Tuning a minibinder against a Clp protease subunit

How can a small helical protein cover a surface that mixes oily side chains with charged ones? The site on the ATP-dependent Clp protease proteolytic subunit offers both, spread over helices, strands and loops. Burying hydrophobic groups generally helps association, while burying polar groups without partners carries a cost.

Target sequence: MPIGVPKVPFRNPGEEDAVWVDVYNRLYRERLLFLGQEVDSEISNQLIGLMVYLSIENDTKDLYLFINSPGGWVIPGVAIYDTMQFVQPDVHTICMGLAASMGSFLLAGGEITKRLAFPHARVMIHQPASSFYEAQTGEFILEAEELLKLRESLTRVYVQRTGKPLWVVSEDMERDVFMSATEAQAHGIVDLVAVK

Starting binder sequence: QIILFIALLVVFPFSDPDDREDIAEELREVYDQLEAEGMSPEEREYAEELLEYVRSGDVDDDRAFAEVLDRFLQSVSENQ

Structure prediction before any mutation:
């Protein structure tokens, strides 16, 4: 296979059988991408590679990123976000269960008007914990200064993507409360809730 | 609606039992809309087979469910 297969939601990578591999390979050909795990460098590189590949193949058809993620490592997450902004096709984001931390960041990073949450989805924006920083570069010297710069950067992106003032976003990011799909829409994280 | 239908099908076997019931109901509603929009006979056949797996609770046979899903996705691709 020319591109790695994204991990199956809620499955350990080593337990995926050949039929599910074929299903996911066909799904990405339909421009359907899945983030169904904690964000790490492996899934980040896979999603980035797929987004770039599909964009080169056809730059006029939209991409769809389905999110069910508790978050994860900040640098890999920002890399996915930057790629979503870089590629020519619009990237829809769809929250199917949970979008927390970097997962909610990516959810908000979808094309304006094309960010969706399923009715039972839960969304939580919060500042990345310092633990996500410990594994990125391996050192905690200057960790506080870099953490603050990164927090400010993420906050500014949320301000841009939600249209809420800085003080609202800052308060939202200090909370440990899950938003419903409707609350996430009201906060400007998604544009639509999938209800009839 | 086809994209929503596909996403719900992919998530269903990996969801908790309580969430599965909600997803199954949503799948039924989306399917009714897809049928009203018009589906090829092949798409309808596979979609109905997938909904039967969802309704019966036999999705613990992940292989059989995934095989029908793969064929459904192929039929959708051929009609684009």
């Amino acid at each position: 296979m020319p591109i790695g297969v994204p991990k199956v939601p809620f499955r350990n990578p080593g337990e995926e059988d050949a039929v599910w591999v074929d299903v996911y390979n066909r799904l990405y050909r339909e421009r359907l991408l899945f983030l169904g795990q904690e964000v790490d460098s492996e899934i980040s590189n896979q999603l980035i590679g797929l987004m770039v590949y599909l964009s080169i193949e056809n730059d006029t058809k939209d991409l769809y990123l389905f999110i069910n993620s508790p978050g994860g490592w900040v640098i890999p997450g920002v890399a996915i976000y930057d790629t979503m902004q870089f590629v020519q096709p619009d990237v829809h984001t769809i929250c199917m269960g949970l979008a927390a931390s970097m997962g909610s960041f990516l959810l908000a990073g979808g094309e304006i008007t094309k960010r969706l949450a399923f009715p039972h989805a839960r969304v939580m924006i919060h500042q990345p914990a310092s633990s996500f920083y410990e594994a990125q570069t391996g050192e905690f010297i200057l960790e506080a200064e870099e953490l603050l710069k990164l927090r400010e950067s993420l906050t500014r992106v949320y301000v841009q993507r939600t249209g809420k003032p800085l003080w609202v976003v800052s308060e939202d990011m200090e909370r440990d409360v899950f938003m419903s799909a409707t609350e996430a829409q009201a906060h400007g994280i998604v544009d639509l809730v999938a209800v009839k | 609606q086809i994209i929503l239908f596909i996403a719900l099908l992919v998530v269903f076997p990996f969801s908790d039992p309580d969430d599965r019931e909600d997803i199954a109901e949503e799948l039924r509603e989306v399917y009714d809309q897809l049928e009203a929009e018009g589906m090829s006979p092949e798409e309808r056949e596979y979609a109905e087979e997938l909904l039967e797996y969802v309704r019966s609770g036999d999705v613990d046979d992940d292989r059989a469910f995934a095989e029908v899903l793969d064929r459904f996705l192929q039929s959708v691709s051929e009609n684009q």

Every structure and effect described here comes from computer prediction, with no binding measured. Each design makes substitutions in the binder and is compared with the incumbent, the best design so far.

1. Q: What does L4F/F14R/D60S do to the starting binder? In helix 1, L4 lies against target F118, and F14 against target V8, P9, R11 and W20. Loop residue D60 has no lasting partner. A: The predicted effect is positive, and all three are kept. F4 reaches target F66, L116 and F118, while R14 only grazes target W20 and Y24 and S60 stays free. The broader hydrophobic contact may help, but this design cannot divide the credit.

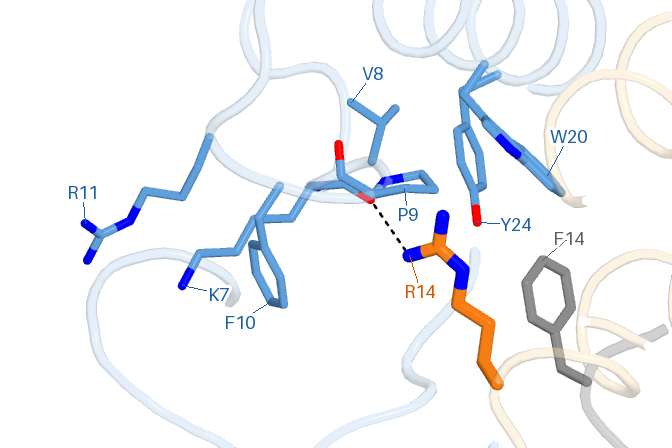
F14R near target V8, P9, R11, W20 and Y24, with the old side chain gray, the new one orange and target residues blue. Dashes in these pictures mark polar contacts in a single prediction; a bond that most other predictions lack is treated as absent in the text.

2. Q: How does D16R fare, reversing the charge of a loop residue with no stable target contact? A: It outperforms in silico and joins the incumbent. R16 just brushes target L98, too little contact to explain the gain.

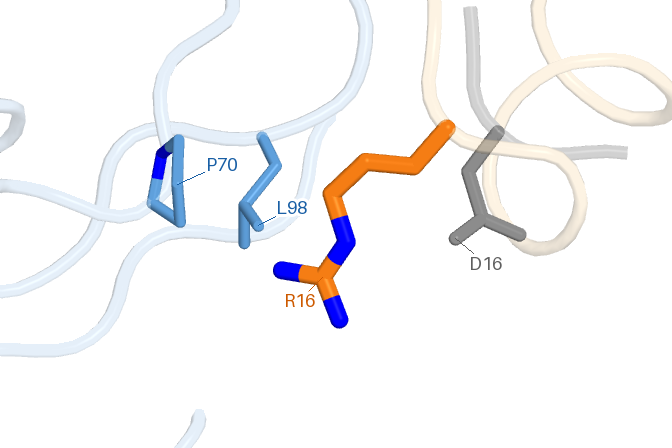
D16R with target P70 and L98.

3. Q: What follows from F4Y/P13N? In helix 1, F4 sits against target F66, L116 and F118, and P13 against target W20. A: The pair is strongly disfavored by the calculation, which finds no reliable binding arrangement. Both substitutions bring polar groups to hydrophobic contacts, so either could be responsible.

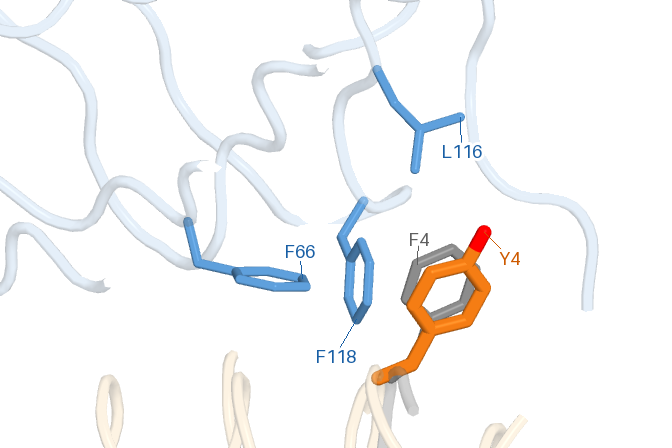
F4Y laid onto the earlier design's pose, with target F66, L116 and F118.

4. Q: What about E26D in helix 2? E26 touches target F118 and H120 and hydrogen-bonds to the latter's backbone. A: The predicted effect is strongly positive, giving a new incumbent. D26 retains those contacts and adds a hydrogen bond to the H120 side chain. The binder shifts, and its D19 now hydrogen-bonds to target N68 and meets target G97. The shorter acid probably lets helix 2 sit more snugly.

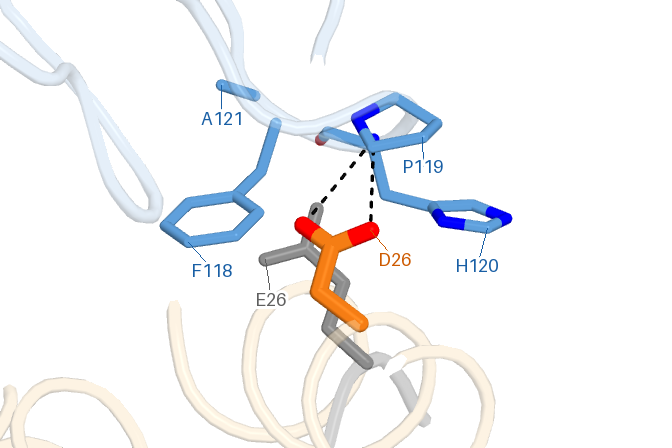
E26D with target F118, P119, H120 and A121.

5. Q: What happens with F4L/R63E? F4 spans target F66, L116 and F118, while R63 in helix 4 has no persistent partner. A: This design underperforms badly in silico. L4 holds only target F118, E63 finds no partner, and the binder moves, breaking D19's bond to target N68. Reduced hydrophobic coverage is a plausible cause, though the charge reversal may contribute.

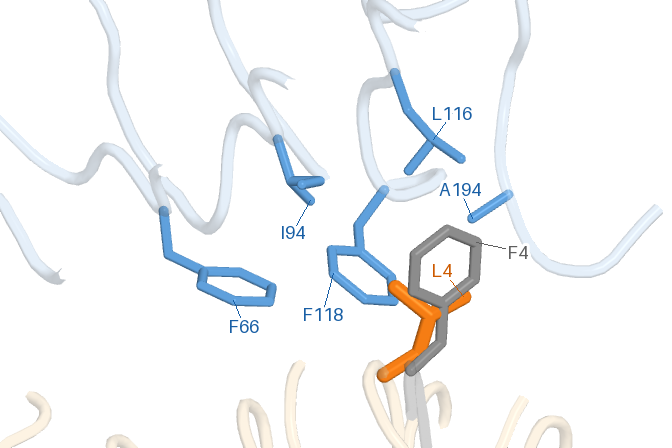
F4L with target F66, L116 and F118.

6. Q: How does helix 1 respond to F4H/V10P? F4 covers the same hydrophobic patch, and V10 rests on target Y24 and L27. A: The change is computed to be highly unfavorable. In a shifted pose, H4 retains just target F118 and P10 just target Y24. Histidine is smaller and more polar than phenylalanine, and proline can disrupt a helix, so both are suspects.

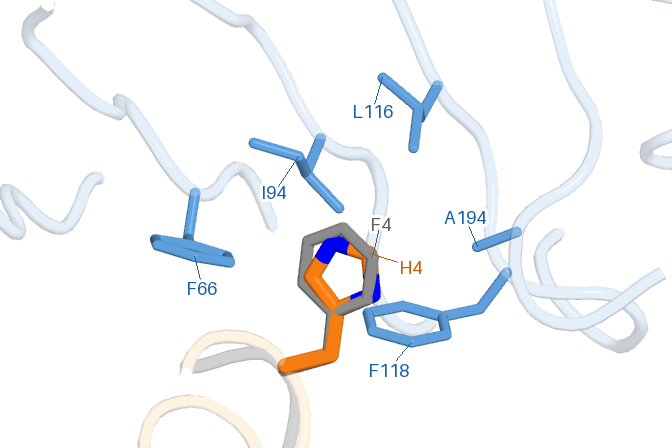
F4H with target F66, L116 and F118.

7. Q: What is the effect of I6S/R20A? I6 in helix 1 leans on target L27, and R20 in helix 2 makes no regular target contact. A: The predicted effect is sharply negative, with no dependable pose. Serine may be too small and polar for that leucine, although losing R20 could also unsettle the binder itself.

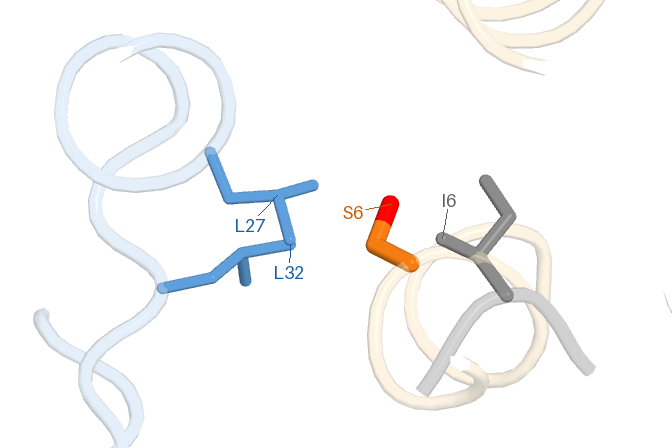
I6S with target L27 and L32.

8. Q: Where does L8A/V10L/D70A lead? In helix 1, L8 contacts target M96 and F118, and V10 contacts target Y24 and L27. D70 in helix 4 forms a salt bridge with target R26. A: The calculation heavily disfavors it and cannot place the binder with confidence. Lost hydrophobic bulk, crowding at position 10 and the missing charge pair are all possible causes.

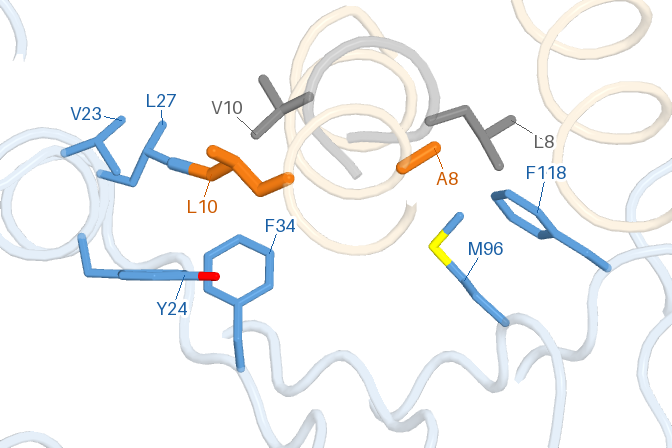
V10L/L8A with target Y24, L27, M96 and F118.

9. Q: What comes of V10A/E25D/D26E? V10 touches target Y24 and L27. In helix 2, E25 lies against target H120, to which D26 hydrogen-bonds. A: The result is computed to be very unfavorable. The binder shifts, A10 meets target F34 instead, D25 loses contact, and E26 keeps only target F118. This fits the earlier preference for aspartate at 26, though the other substitutions may share the blame.

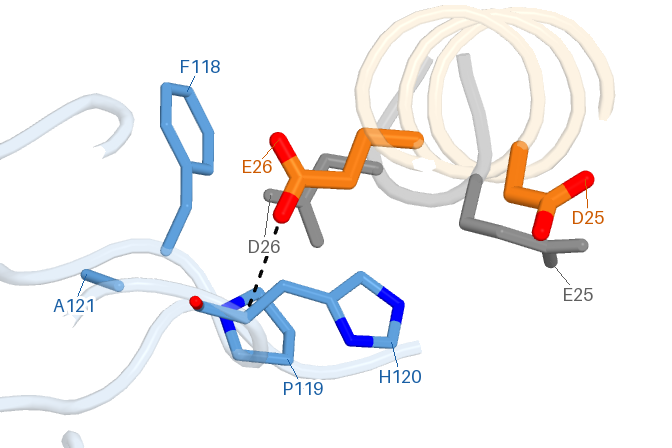
D26E/E25D with target F118, P119, H120 and A121.

10. Q: How does A7M/E25V compare? A7 in helix 1 faces target F34 and F66, and E25 touches target H120. A: It underperforms by a wide margin in silico, leaving the pose uncertain. Methionine may not fit where alanine did, and valine is a poor helix former, but their effects are not separated.

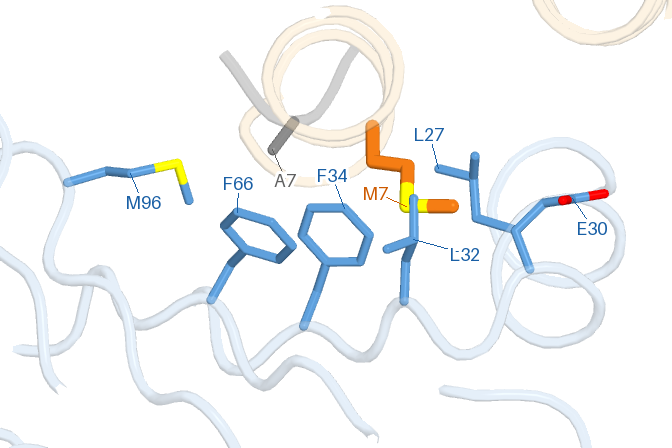
A7M laid onto the earlier design's pose, with target L32, F34, F66 and M96.

11. Q: What does S15A/Q74D bring? Loop residue S15 skims target N68, and Q74 in helix 4 has no settled partner. A: The pair is favored by the calculation and carried forward. A15 still skims N68, while D74 forms a salt bridge with target R26. Binder D62 and A66 engage target W20, though V10 leaves target L27. The added charge pair may secure helix 4, but neither substitution is tested alone.

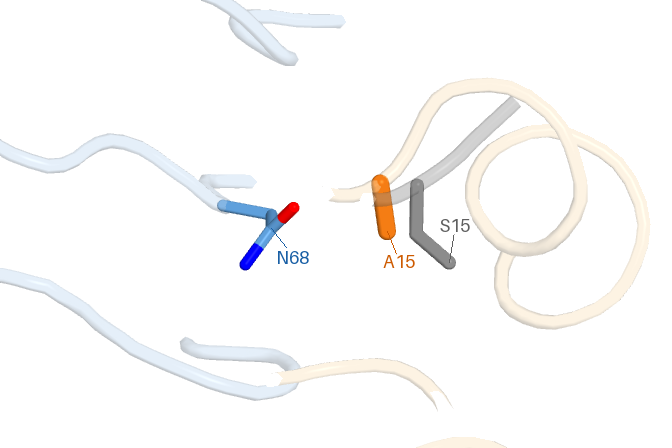
S15A with target N68.

12. Q: What about E25A/D62Q? E25 rests on target H120, and D62 in helix 4 both lies against and hydrogen-bonds to target W20. A: The predicted effect is about neutral, so the incumbent stays. A25 still touches H120, and Q62 retains a backbone hydrogen bond to W20. Neither acid appears essential.

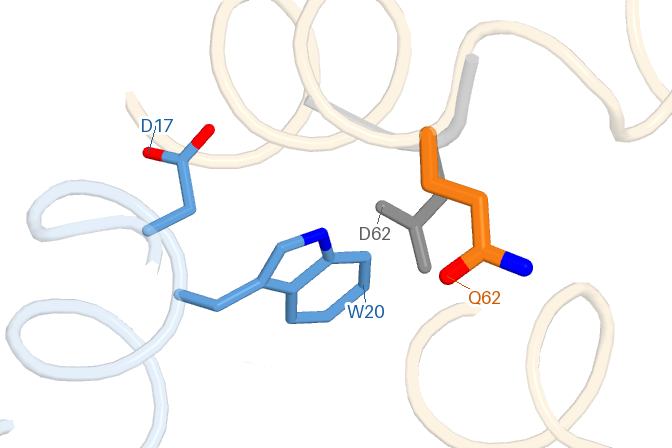
D62Q with target D17 and W20.

13. Q: What happens when I6L swaps one isomer for another beside target L27? A: The calculation disfavors it. L6 has no lasting contact, and as the binder shifts, its A66 leaves target V19 and W20. Isoleucine's branching near the backbone probably suits this spot better.

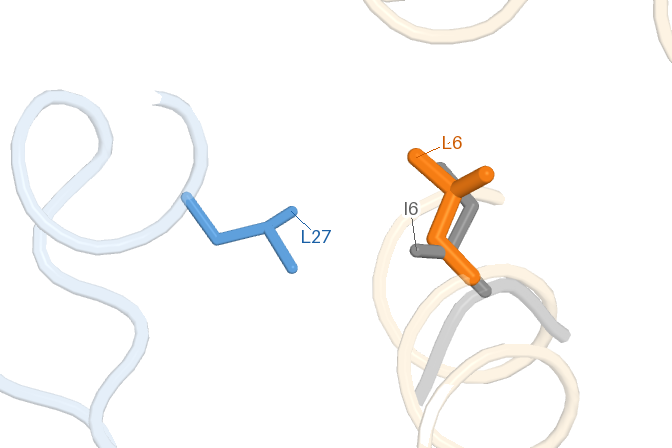
I6L with target L27.

14. Q: How does E29D fare in helix 2, where E29 forms a salt bridge with target K196? A: Its predicted effect is negative. D29 merely grazes target H120, the bridge disappears and the pose changes. Aspartate seems too short to reach the lysine.

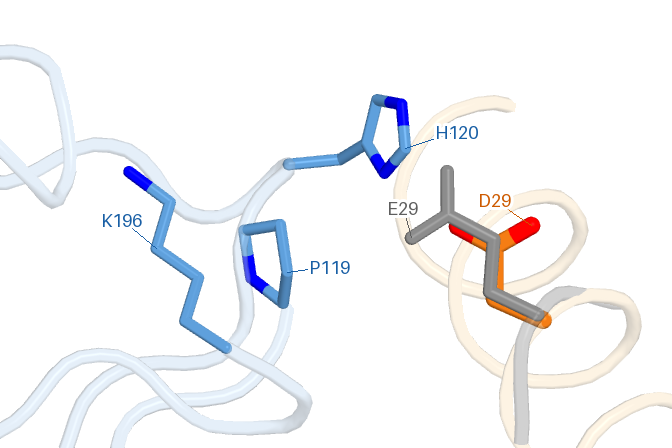
E29D with target P119, H120 and K196.

15. Q: What follows from Q33R/D62Q/R63F? Q33 in helix 2 touches target K196, D62 hydrogen-bonds to target W20, and R63 brushes target D17 and V19. A: The combination underperforms in silico. R33 bonds to the backbone of target V195, Q62 moves to target E16, and F63 meets target E15 and V19. These new contacts may not make up for those lost at W20 and K196, but no single cause is clear.

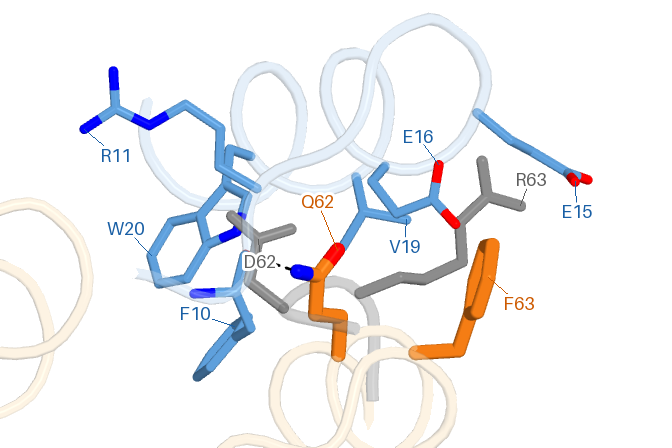
R63F/D62Q, with the old binder laid onto the new pose, near target E15, E16, V19 and W20.

16. Q: What does F4L do alone, replacing the ring that lies on target F66, L116 and F118? A: It is computed to be strongly unfavorable. L4 keeps L116 and F118 but loses F66. This isolates position 4 and suggests that a large nonpolar ring is needed to span the patch, consistent with the tyrosine and histidine designs.

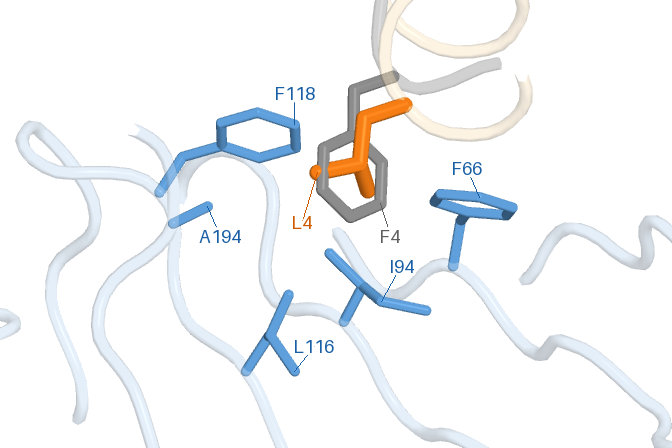
F4L with target F66, L116 and F118.

17. Q: What about D22Y in helix 2, where D22 touches target H120 and forms a salt bridge with target R122? A: The calculation shows essentially no change, and the incumbent remains. Y22 lies against both residues, so ring contact may compensate for the lost charge pair.

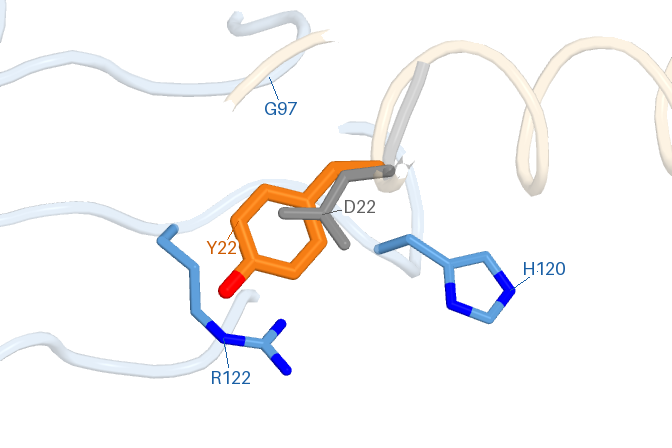
D22Y with target G97, H120 and R122.

The overall best is design 11, which carries L4F/F14R/S15A/D16R/E26D/D60S/Q74D. It far outperforms the starting binder in silico, and its interface is predicted with confidence.

Final binder sequence: QIIFFIALLVVFPRARPDDREDIAEDLREVYDQLEAEGMSPEEREYAEELLEYVRSGDVSDDRAFAEVLDRFLDSVSENQ

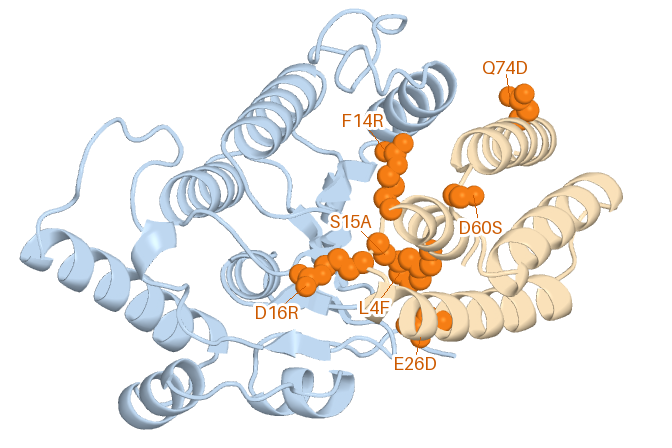
The final complex, with the target pale blue, the binder pale orange and side chains that differ from the start as orange spheres.

The predictions favor a binder whose first helix presents closely fitted hydrophobic side chains: phenylalanine at 4 across target F66, L116 and F118, and isoleucine at 6 against target L27. Binder A7, L8 and V10 complete that face and seem worth retaining, although they change only alongside other substitutions.

On helix 2, the predictions favor acids of the appropriate length: aspartate at 26 for target H120 and glutamate at 29 for target K196. Arginine is preferred to aspartate at loop position 16. In the best model, helix 4 covers target V19 and W20 and pairs D70 and D74 with target R26. Binder positions 22, 25 and 62 tolerate some substitutions. The changes to avoid are smaller or more polar residues on the hydrophobic face, and seemingly conservative swaps that alter reach or branching at positions 6, 26 and 29.